# Side-chain changes in a minibinder against CcdB

The target is the bacterial protein CcdB.

Target sequence: MSKRVLVVDDSNLMRHCIVSCLAEAGHSVVGKARDGGEAVALYRELLPDVVTMDVTMRGKDGIAAAREILDFDPGASIVFYTLIEGPGIAKQLKEIPMLNVIRKGDEQELLRALEAKA

Starting binder sequence: GNDAKKMVKKIKDVDVDDAKAMKKLLKELYNFFKKEGNKFQYEILKAAEKHLTKDEEDLKIFFTSMKGFIKKKEKAGEKDLEKVLRDGIIDVLR

Predicted structure:
């Protein structure tokens, strides 16, 4: 099923890769955000089916953004797509309910998580 | 090893206005990580490679960023060139 996706990543290069991956799988990228603040604003405007969310970003990070989105829309579907570079980030991610965390580079798992309502 | 030293030199020397040379080197780079058993770097670079080769400006940005990262680590006195390459992938695709 085609999903309306909001892509959130502060790396221009990584954001292009994610958008390309989703488009090739038949999904519609309805918005792109470079930080958590933009992510929250665009979520409210676009009401996407799912968000792909980086964790480490300038300004509002992905964890903070996810909490705000879930406060607004408890049914929101968020898939973290991020680099896990040690126990600090992994520990923070365990504290979020409805956790879907996919390591950057694992496109098959990203697509699988995005297409399921995990 | 000698393979990492050769790879660093190739990245430092590649002409970022030569898309064909950059595409060839990108394939050499992910094969380097595959041979070394660096599964994480191999997988993220393999996934990125198919998207990067569709946009020559993205490819230029990738190698320009890698050159900058390598130069930074050389100035810092880092001697572990395999680590420099591994960490460079993470830095550029963060």
């Amino acid at each position: 099923m085609s999903k309306r996706v909001l892509v959130v990543d502060d790396s221009n290069l990584m954001r292009h890769c994610i958008v390309s991956c989703l488009a090739e799988a038949g999904h519609s990228v309805v918005g792109k955000a470079r930080d958590g603040g933009e992510a929250v604003a665009l979520y409210r405007e676009l009401l996407p089916d799912v968000v792909t969310m980086d964790v480490t970003m300038r300004g509002k990070d992905g964890i903070a953004a996810a909490r705000e989105i879930l406060d607004f829309d408890p049914g929101a579907s968020i898939v973290f797509y991020t680099l896990i570079e040690g126990p600090g980030i992994a520990k923070q991610l365990k504290e979020i309910p409805m956790l879907n965390v996919i390591r950057k580079g694992d496109e098959q798992e990203l697509l699988r998580a995005l297409e399921a309502k995990a | 090893g000698n393979d990492a030293k050769k790879m660093v030199k190739k990245i430092k020397d590649v002409d970022v206005d030569d898309a064909k040379a950059m595409k060839k080197l990108l394939k050499e780079l992910y094969n380097f990580f595959k041979k070394e058993g660096n599964k994480f770097q191999y997988e993220i670079l393999k996934a990125a490679e198919k998207h990067l080769t569709k946009d020559e400006e993205d490819l230029k940005i990738f190698f320009t960023s890698m050159k900058g990262f390598i130069k930074k680590k050389e100035k810092a006195g880092e001697k572990d060139l395999e680590k420099v390459l591994r960490d460079g992938i993470i830095d550029v695709l963060r």

All effects on binding described here are predicted from computed structures, and none has been checked by experiment.

## 1. I44Q and L93Y

Together, I44Q and L93Y leave predicted affinity about level with the starting design, which remains the reference, the best design so far. Helix 3 trades a hydrophobic side chain for an amide, and helix 5 gains an aromatic ring. Neither design docks reliably, so no contacts can be assigned.

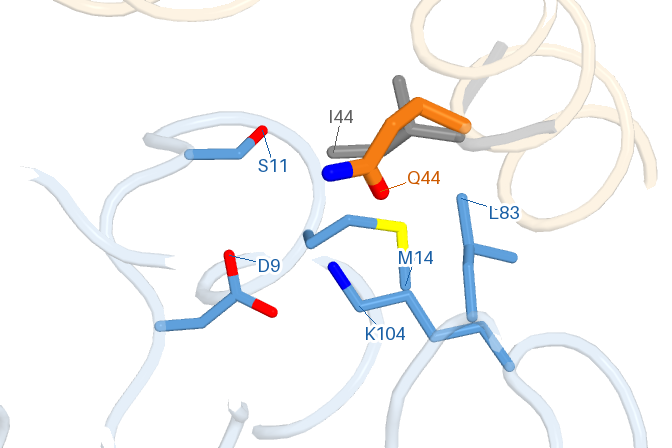
I44Q near target Met14, Leu83 and Lys104, with the old binder overlaid on the new pose, the old side chain gray, the new one orange and target residues blue. Here and below, any dashes link polar atoms that lie close in one sampled model; some don't hold up in repeat predictions, and the text doesn't count them.

## 2. I44Q

On its own, I44Q ranks worse than the reference. The binder's placement is still uncertain, but comparison with variant 1 suggests that tyrosine at position 93 offsets the cost of glutamine at position 44.

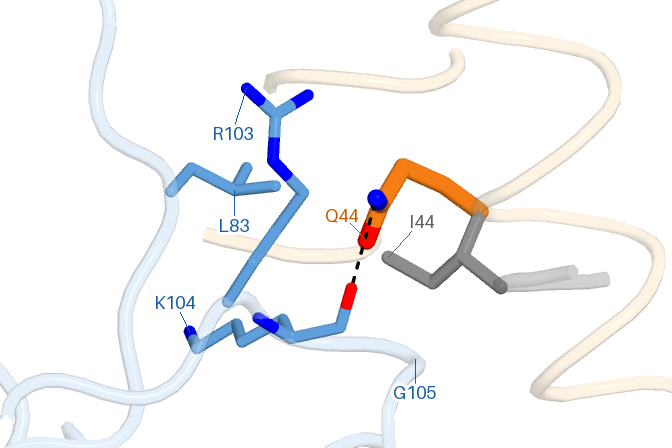
I44Q beside target Leu83, Arg103, Lys104 and Gly105.

## 3. A48I and F62W

The pair A48I and F62W is expected to hurt binding. Both mutations add bulk, a branched chain in helix 3 and a larger ring system in helix 4. Without a trustworthy pose, the loss cannot be traced to either.

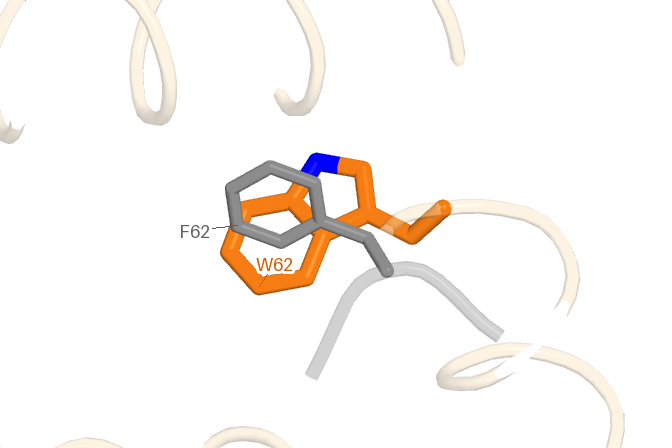
F62W, with the old binder overlaid on the new pose and no target residue near enough to draw.

## 4. I44D

With I44D, predicted affinity falls. No dependable contacts explain this, but aspartate, like glutamine, removes hydrophobic surface from helix 3, which hints that the position prefers a nonpolar side chain.

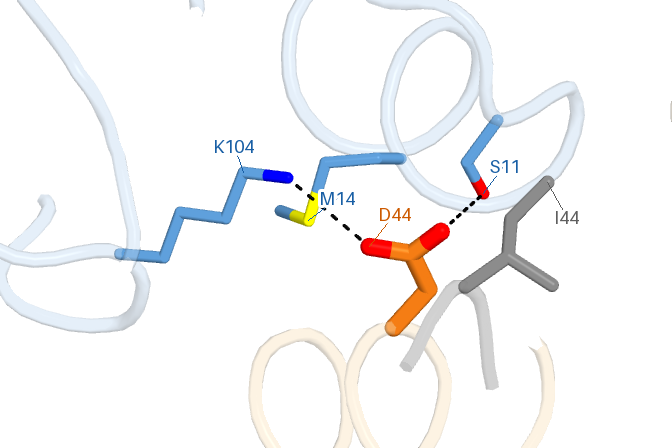
I44D near target Ser11, Met14 and Lys104, with the old binder superimposed on the new pose.

## 5. I44E and L52Y

Combining I44E with L52Y gives a variant that ranks worse. Both mutations make helix 3 more polar, and the docking remains unresolved. The result fits a nonpolar preference at position 44, although the binder's new Tyr52 could also be responsible.

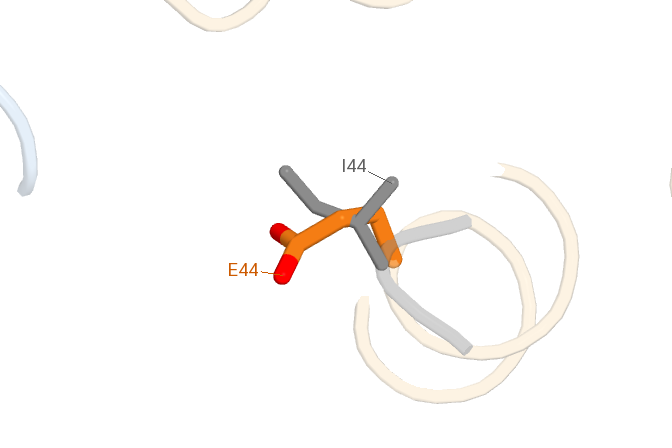
I44E, with the old binder superimposed on the new pose and no target residue within drawing range.

## 6. D58E

D58E lowers predicted affinity. This helix 4 side chain keeps its negative charge and grows by one methylene group. With no settled pose, all that can be said is that a longer acid does not help here.

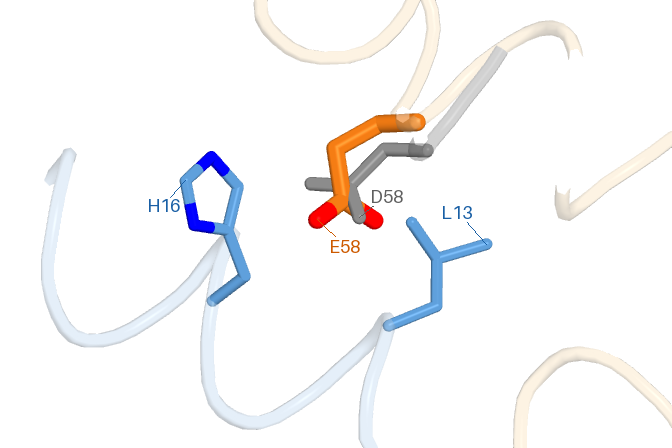
D58E alongside target Leu13 and His16.

## 7. A47N

A47N is expected to hurt. A small, helix-favoring residue in helix 3 becomes a larger polar one that suits helices less well. Either size or helix stability could matter, but the placement is too doubtful to tell.

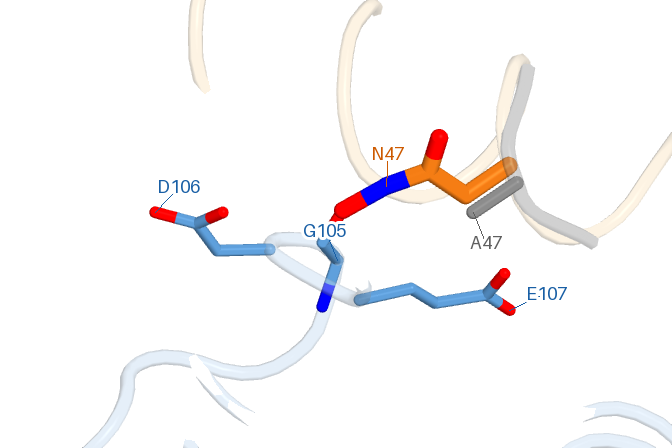
A47N beside target Gly105, Asp106 and Glu107.

## 8. H51Y

The H51Y variant ranks worse. Tyrosine keeps a ring at this helix 3 position, but it is larger than histidine and cannot carry a positive charge. No reliable contacts show which difference counts.

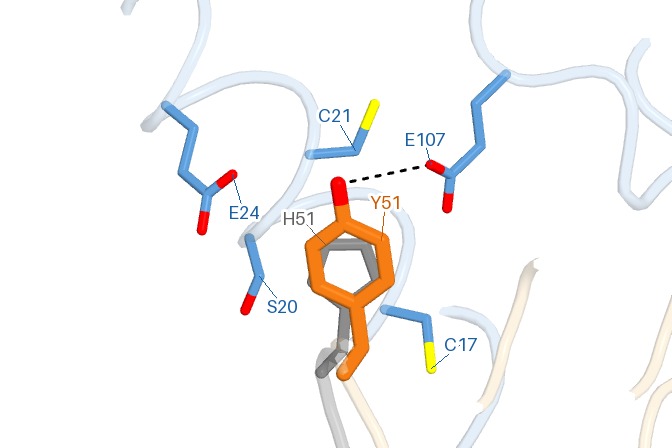
H51Y with target Cys17, Ser20, Cys21, Glu24 and Glu107.

## 9. F40Y and R94W

Predicted affinity drops with F40Y and R94W. The first adds a hydroxyl to a ring in helix 3, while the second replaces the binder's C-terminal arginine with a bulky, neutral aromatic. The binding geometry stays uncertain, and so does the cause.

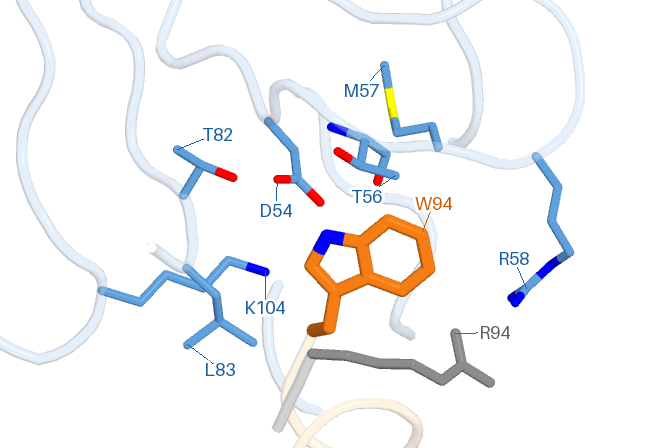
R94W near target Asp54, Thr56, Arg58, Leu83 and Lys104.

## 10. R94L

R94L alone also ranks worse. Contacts again cannot be read, but leucine and tryptophan both remove a positive side chain from the binder's tail, so that charge may be useful.

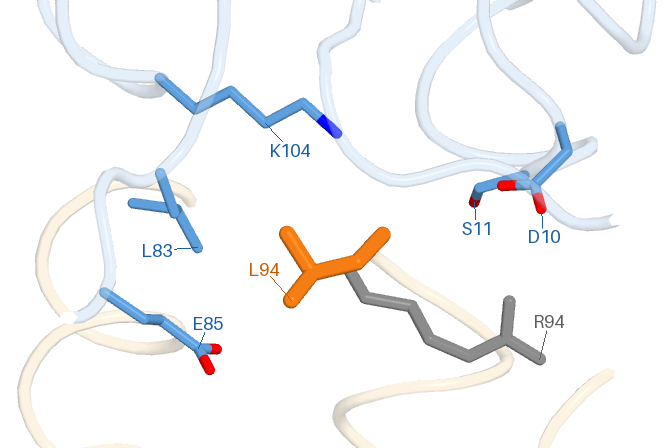
R94L near target Asp10, Ser11, Leu83, Glu85 and Lys104.

## 11. F40E and R94K

F40E with R94K is expected to weaken binding, and the starting design remains the reference. Lysine preserves the tail's charge, whereas glutamate replaces a hydrophobic ring in helix 3 with an acid. In the absence of a credible pose, losing either the ring or arginine's particular shape could account for the result.

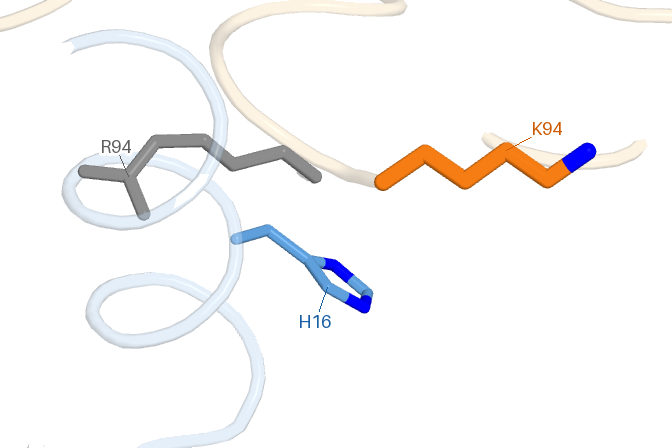
R94K and target His16, with the old binder aligned to the new pose.

## 12. L93F

With L93F, predicted affinity rises sharply, and this variant becomes the reference. The Leu93 design has no well-defined placement, but the new binder does. Its Phe93, in helix 5, rests against target Met14 and forms a backbone hydrogen bond with target Lys104.

Methionine's flexible, sulfur-containing chain is a good partner for an aromatic face, so the ring plausibly anchors this end of the binder. That would also fit the apparent compensation by tyrosine in variant 1. As the only mutation, L93F earns the credit.

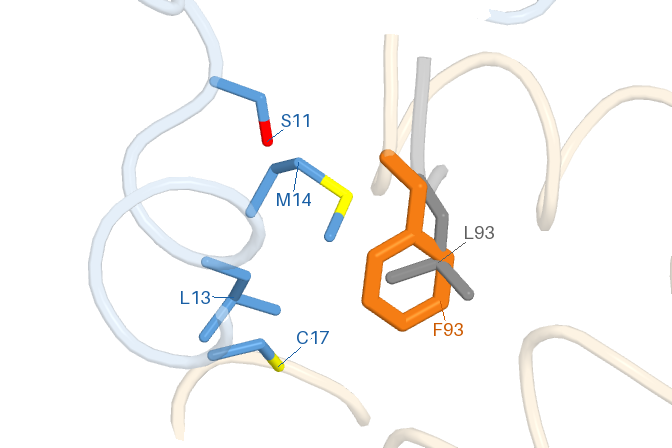
L93F among target Ser11, Leu13, Met14 and Cys17.

## 13. F40E and F93R

Under F40E and F93R, the modelled interface deteriorates severely. Binder Phe40 lies against target Leu83 and Lys104 in the reference, whereas Glu40 sits near target Asp10, bringing two negative charges together. Binder Arg93 gives up the contact with target Met14 and the backbone hydrogen bond, and only grazes target Asn12.

The binder also moves, its Ile44 leaving target Lys104 for Leu13 and Met14. Both mutations put a charge where a ring provides packing, a likely cause of the loss, though their shares cannot be separated.

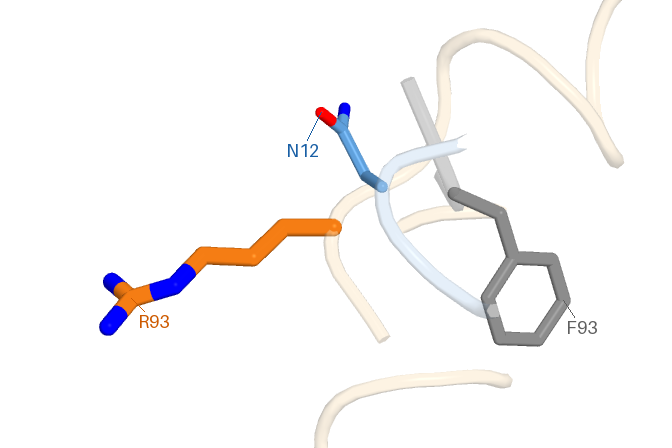
F93R and target Asn12, with the old binder overlaid on the new pose.

## 14. H51R and D55N

H51R and D55N together are expected to help, and both enter the reference. In helix 3, binder His51 touches target Cys17 and Cys21 and hydrogen-bonds to target Ser20 and Glu107. Arg51 keeps the cysteine contacts and forms salt bridges with target Glu24 and Glu107. Its long, positively charged side chain seems well matched to these acids.

In the following loop, binder Asp55 has no lasting partner, while Asn55 takes over the hydrogen bond to target Ser20. Elsewhere, binder Lys50 loses its salt bridge to target Glu24, and binder Phe40 and Ile44 settle against target Glu85 and Leu83, respectively. The gain belongs to the pair of mutations.

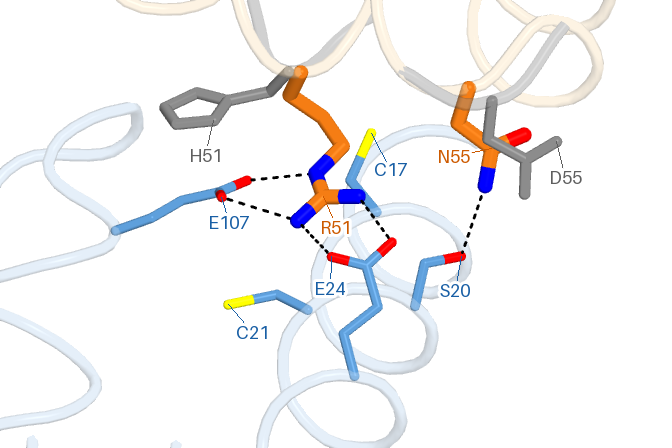
H51R and D55N with target Cys17, Ser20, Cys21, Glu24 and Glu107, the old binder aligned to the new pose.

## 15. R51V and F62I

The variant carrying R51V and F62I ranks far worse. Binder Val51 meets target His16 and Cys17, but is short and uncharged and cannot reproduce arginine's salt bridges. In helix 4, Ile62 fails to keep the contact that Phe62 makes with target Leu13.

The pose changes, and binder Lys54 also loses its salt bridge to target Glu24. Lost charge pairing and lost hydrophobic coverage may both contribute.

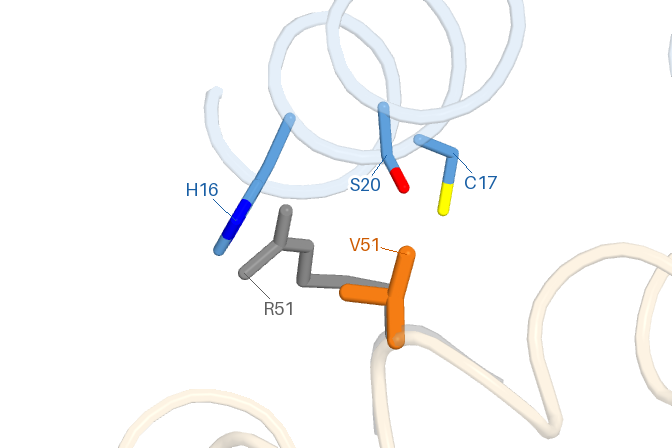
R51V near target His16, Cys17 and Ser20, with the old binder superimposed on the new pose.

## 16. N55L and F93H

Predicted affinity falls with N55L and F93H. Binder Leu55 has no side-chain group for hydrogen bonding and merely brushes target Ser20. Binder Phe93 covers target Leu13 and Met14 in the reference, but His93 lies against target Asn12 and His16 in a repositioned complex, without the backbone bond to target Lys104.

A smaller, more polar ring may be a poor substitute on this hydrophobic patch, although the loop mutation clouds that inference.

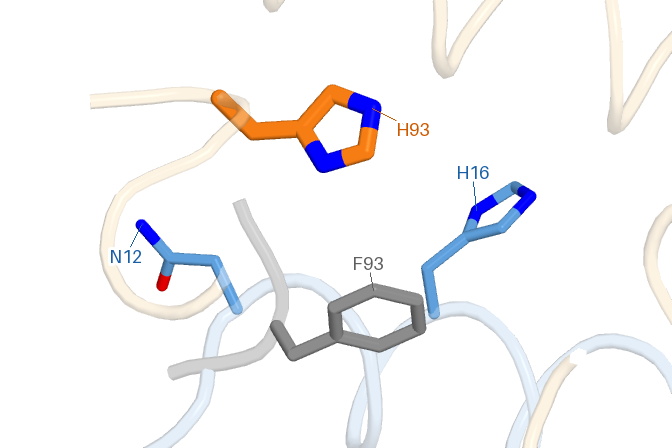
F93H near target Asn12 and His16, with the old binder overlaid on the new pose.

## 17. D58L and D91E

The modelled interface improves with D58L and D91E, and both are carried forward. Binder Asp58 hydrogen-bonds to target His16 and touches target Cys17, while Leu58 lays a nonpolar surface against both. In helix 5, binder Asp91 has no stable contact, but the longer Glu91 reaches target Arg58 to form a salt bridge.

The hydrogen bond to target Ser20 meanwhile passes from binder Asn55 to Arg51. Better packing, the added charge pair or both could explain the gain, and giving up a hydrogen bond evidently need not mean a net loss.

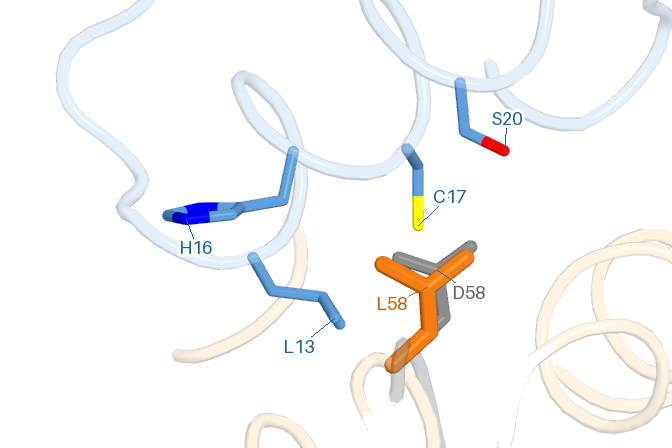
D58L beside target Leu13, His16, Cys17 and Ser20.

## 18. Y30K and A48F

Adding Y30K and A48F gives a variant that ranks better and becomes the reference. Position 30, in helix 2, makes no persistent contact with the target as either residue. Nor does Ala48 in helix 3, but Phe48 reaches target Met14, Cys17, Lys104 and Gly105.

The ring appears to fill space between a target helix and loop. Isoleucine here accompanies a loss in variant 3, but with another shape, partner mutation and background. The contacts point toward Phe48, though an effect of Lys30 on the binder itself cannot be excluded.

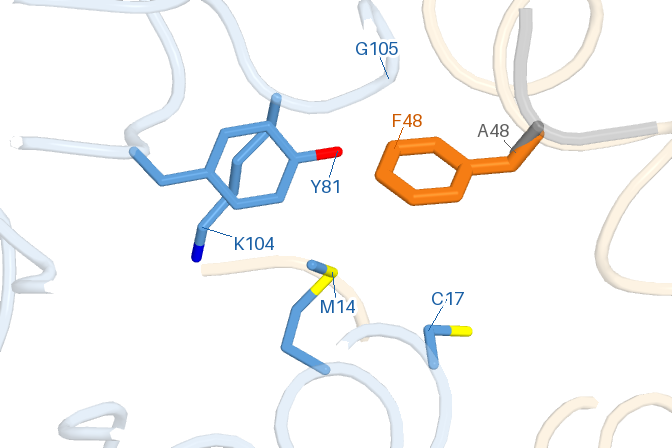
A48F among target Met14, Cys17, Tyr81, Lys104 and Gly105.

## 19. V92I

V92I leaves predicted affinity essentially unchanged, so the reference keeps valine. Either residue at this helix 5 position touches target Leu13 and makes a backbone hydrogen bond to target Ser11. The extra carbon finds no new partner, and the backbone bond has no need of it.

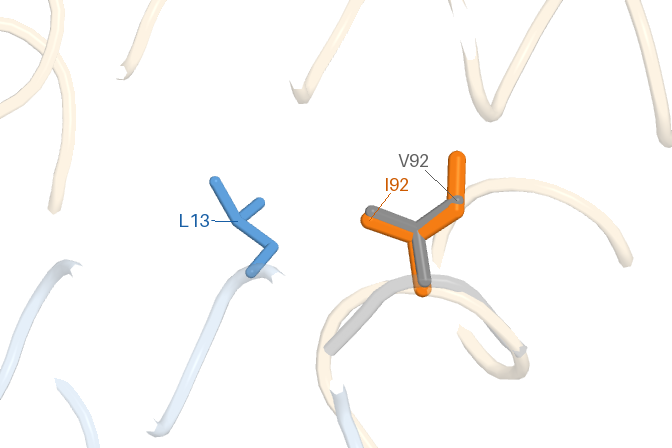
V92I next to target Leu13.

## The best design

Variant 18 is the best overall, carrying Y30K, A48F, H51R, D55N, D58L, D91E and L93F. It ranks far better than the start, and its interface is predicted with confidence.

Final binder sequence: GNDAKKMVKKIKDVDVDDAKAMKKLLKELKNFFKKEGNKFQYEILKAFEKRLTKNEELLKIFFTSMKGFIKKKEKAGEKDLEKVLRDGIIEVFR

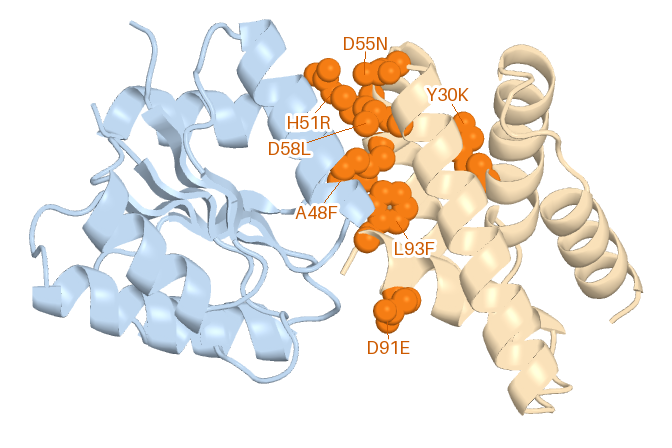
The whole final complex, with the target pale blue, the binder pale orange and side chains that differ from the start as orange spheres.

## What CcdB wants from a binder

The predictions favor hydrophobic coverage of the target helix bearing Leu13, Met14, His16 and Cys17. The clearest evidence is for phenylalanine at binder position 93, which ends up against target Leu13, Met14 and Leu83. Binder Phe48 spans from that helix to the target's Lys104 and Gly105 loop, while binder Leu52, Leu58, Ile61, Phe62 and Val92 extend the nonpolar face. Nearby, binder Phe40 meets target Ile84 and Glu85, binder Ile44 meets target Leu83, and the small binder Ala47 fits against target Gly105.

Around this core, the models favor complementary charges with long reach. Binder Arg51 pairs with target Glu24 and Glu107, binder Lys54 with target Glu24, binder Glu91 with target Arg58, and binder Arg94 with target Asp10, despite lying near the target's positive Arg58. Backbone hydrogen bonds tie the binder's last three residues to target Ser11 and Lys104.

Single mutations, all judged without a reliable pose, argue against glutamine or aspartate at binder position 44, asparagine at 47, tyrosine at 51, glutamate at 58 and leucine at 94. The largest predicted losses come from paired mutations, and they warn against replacing the binder's Phe40 and Phe93 with charged residues, or its Arg51 and Phe62 with smaller, branched ones.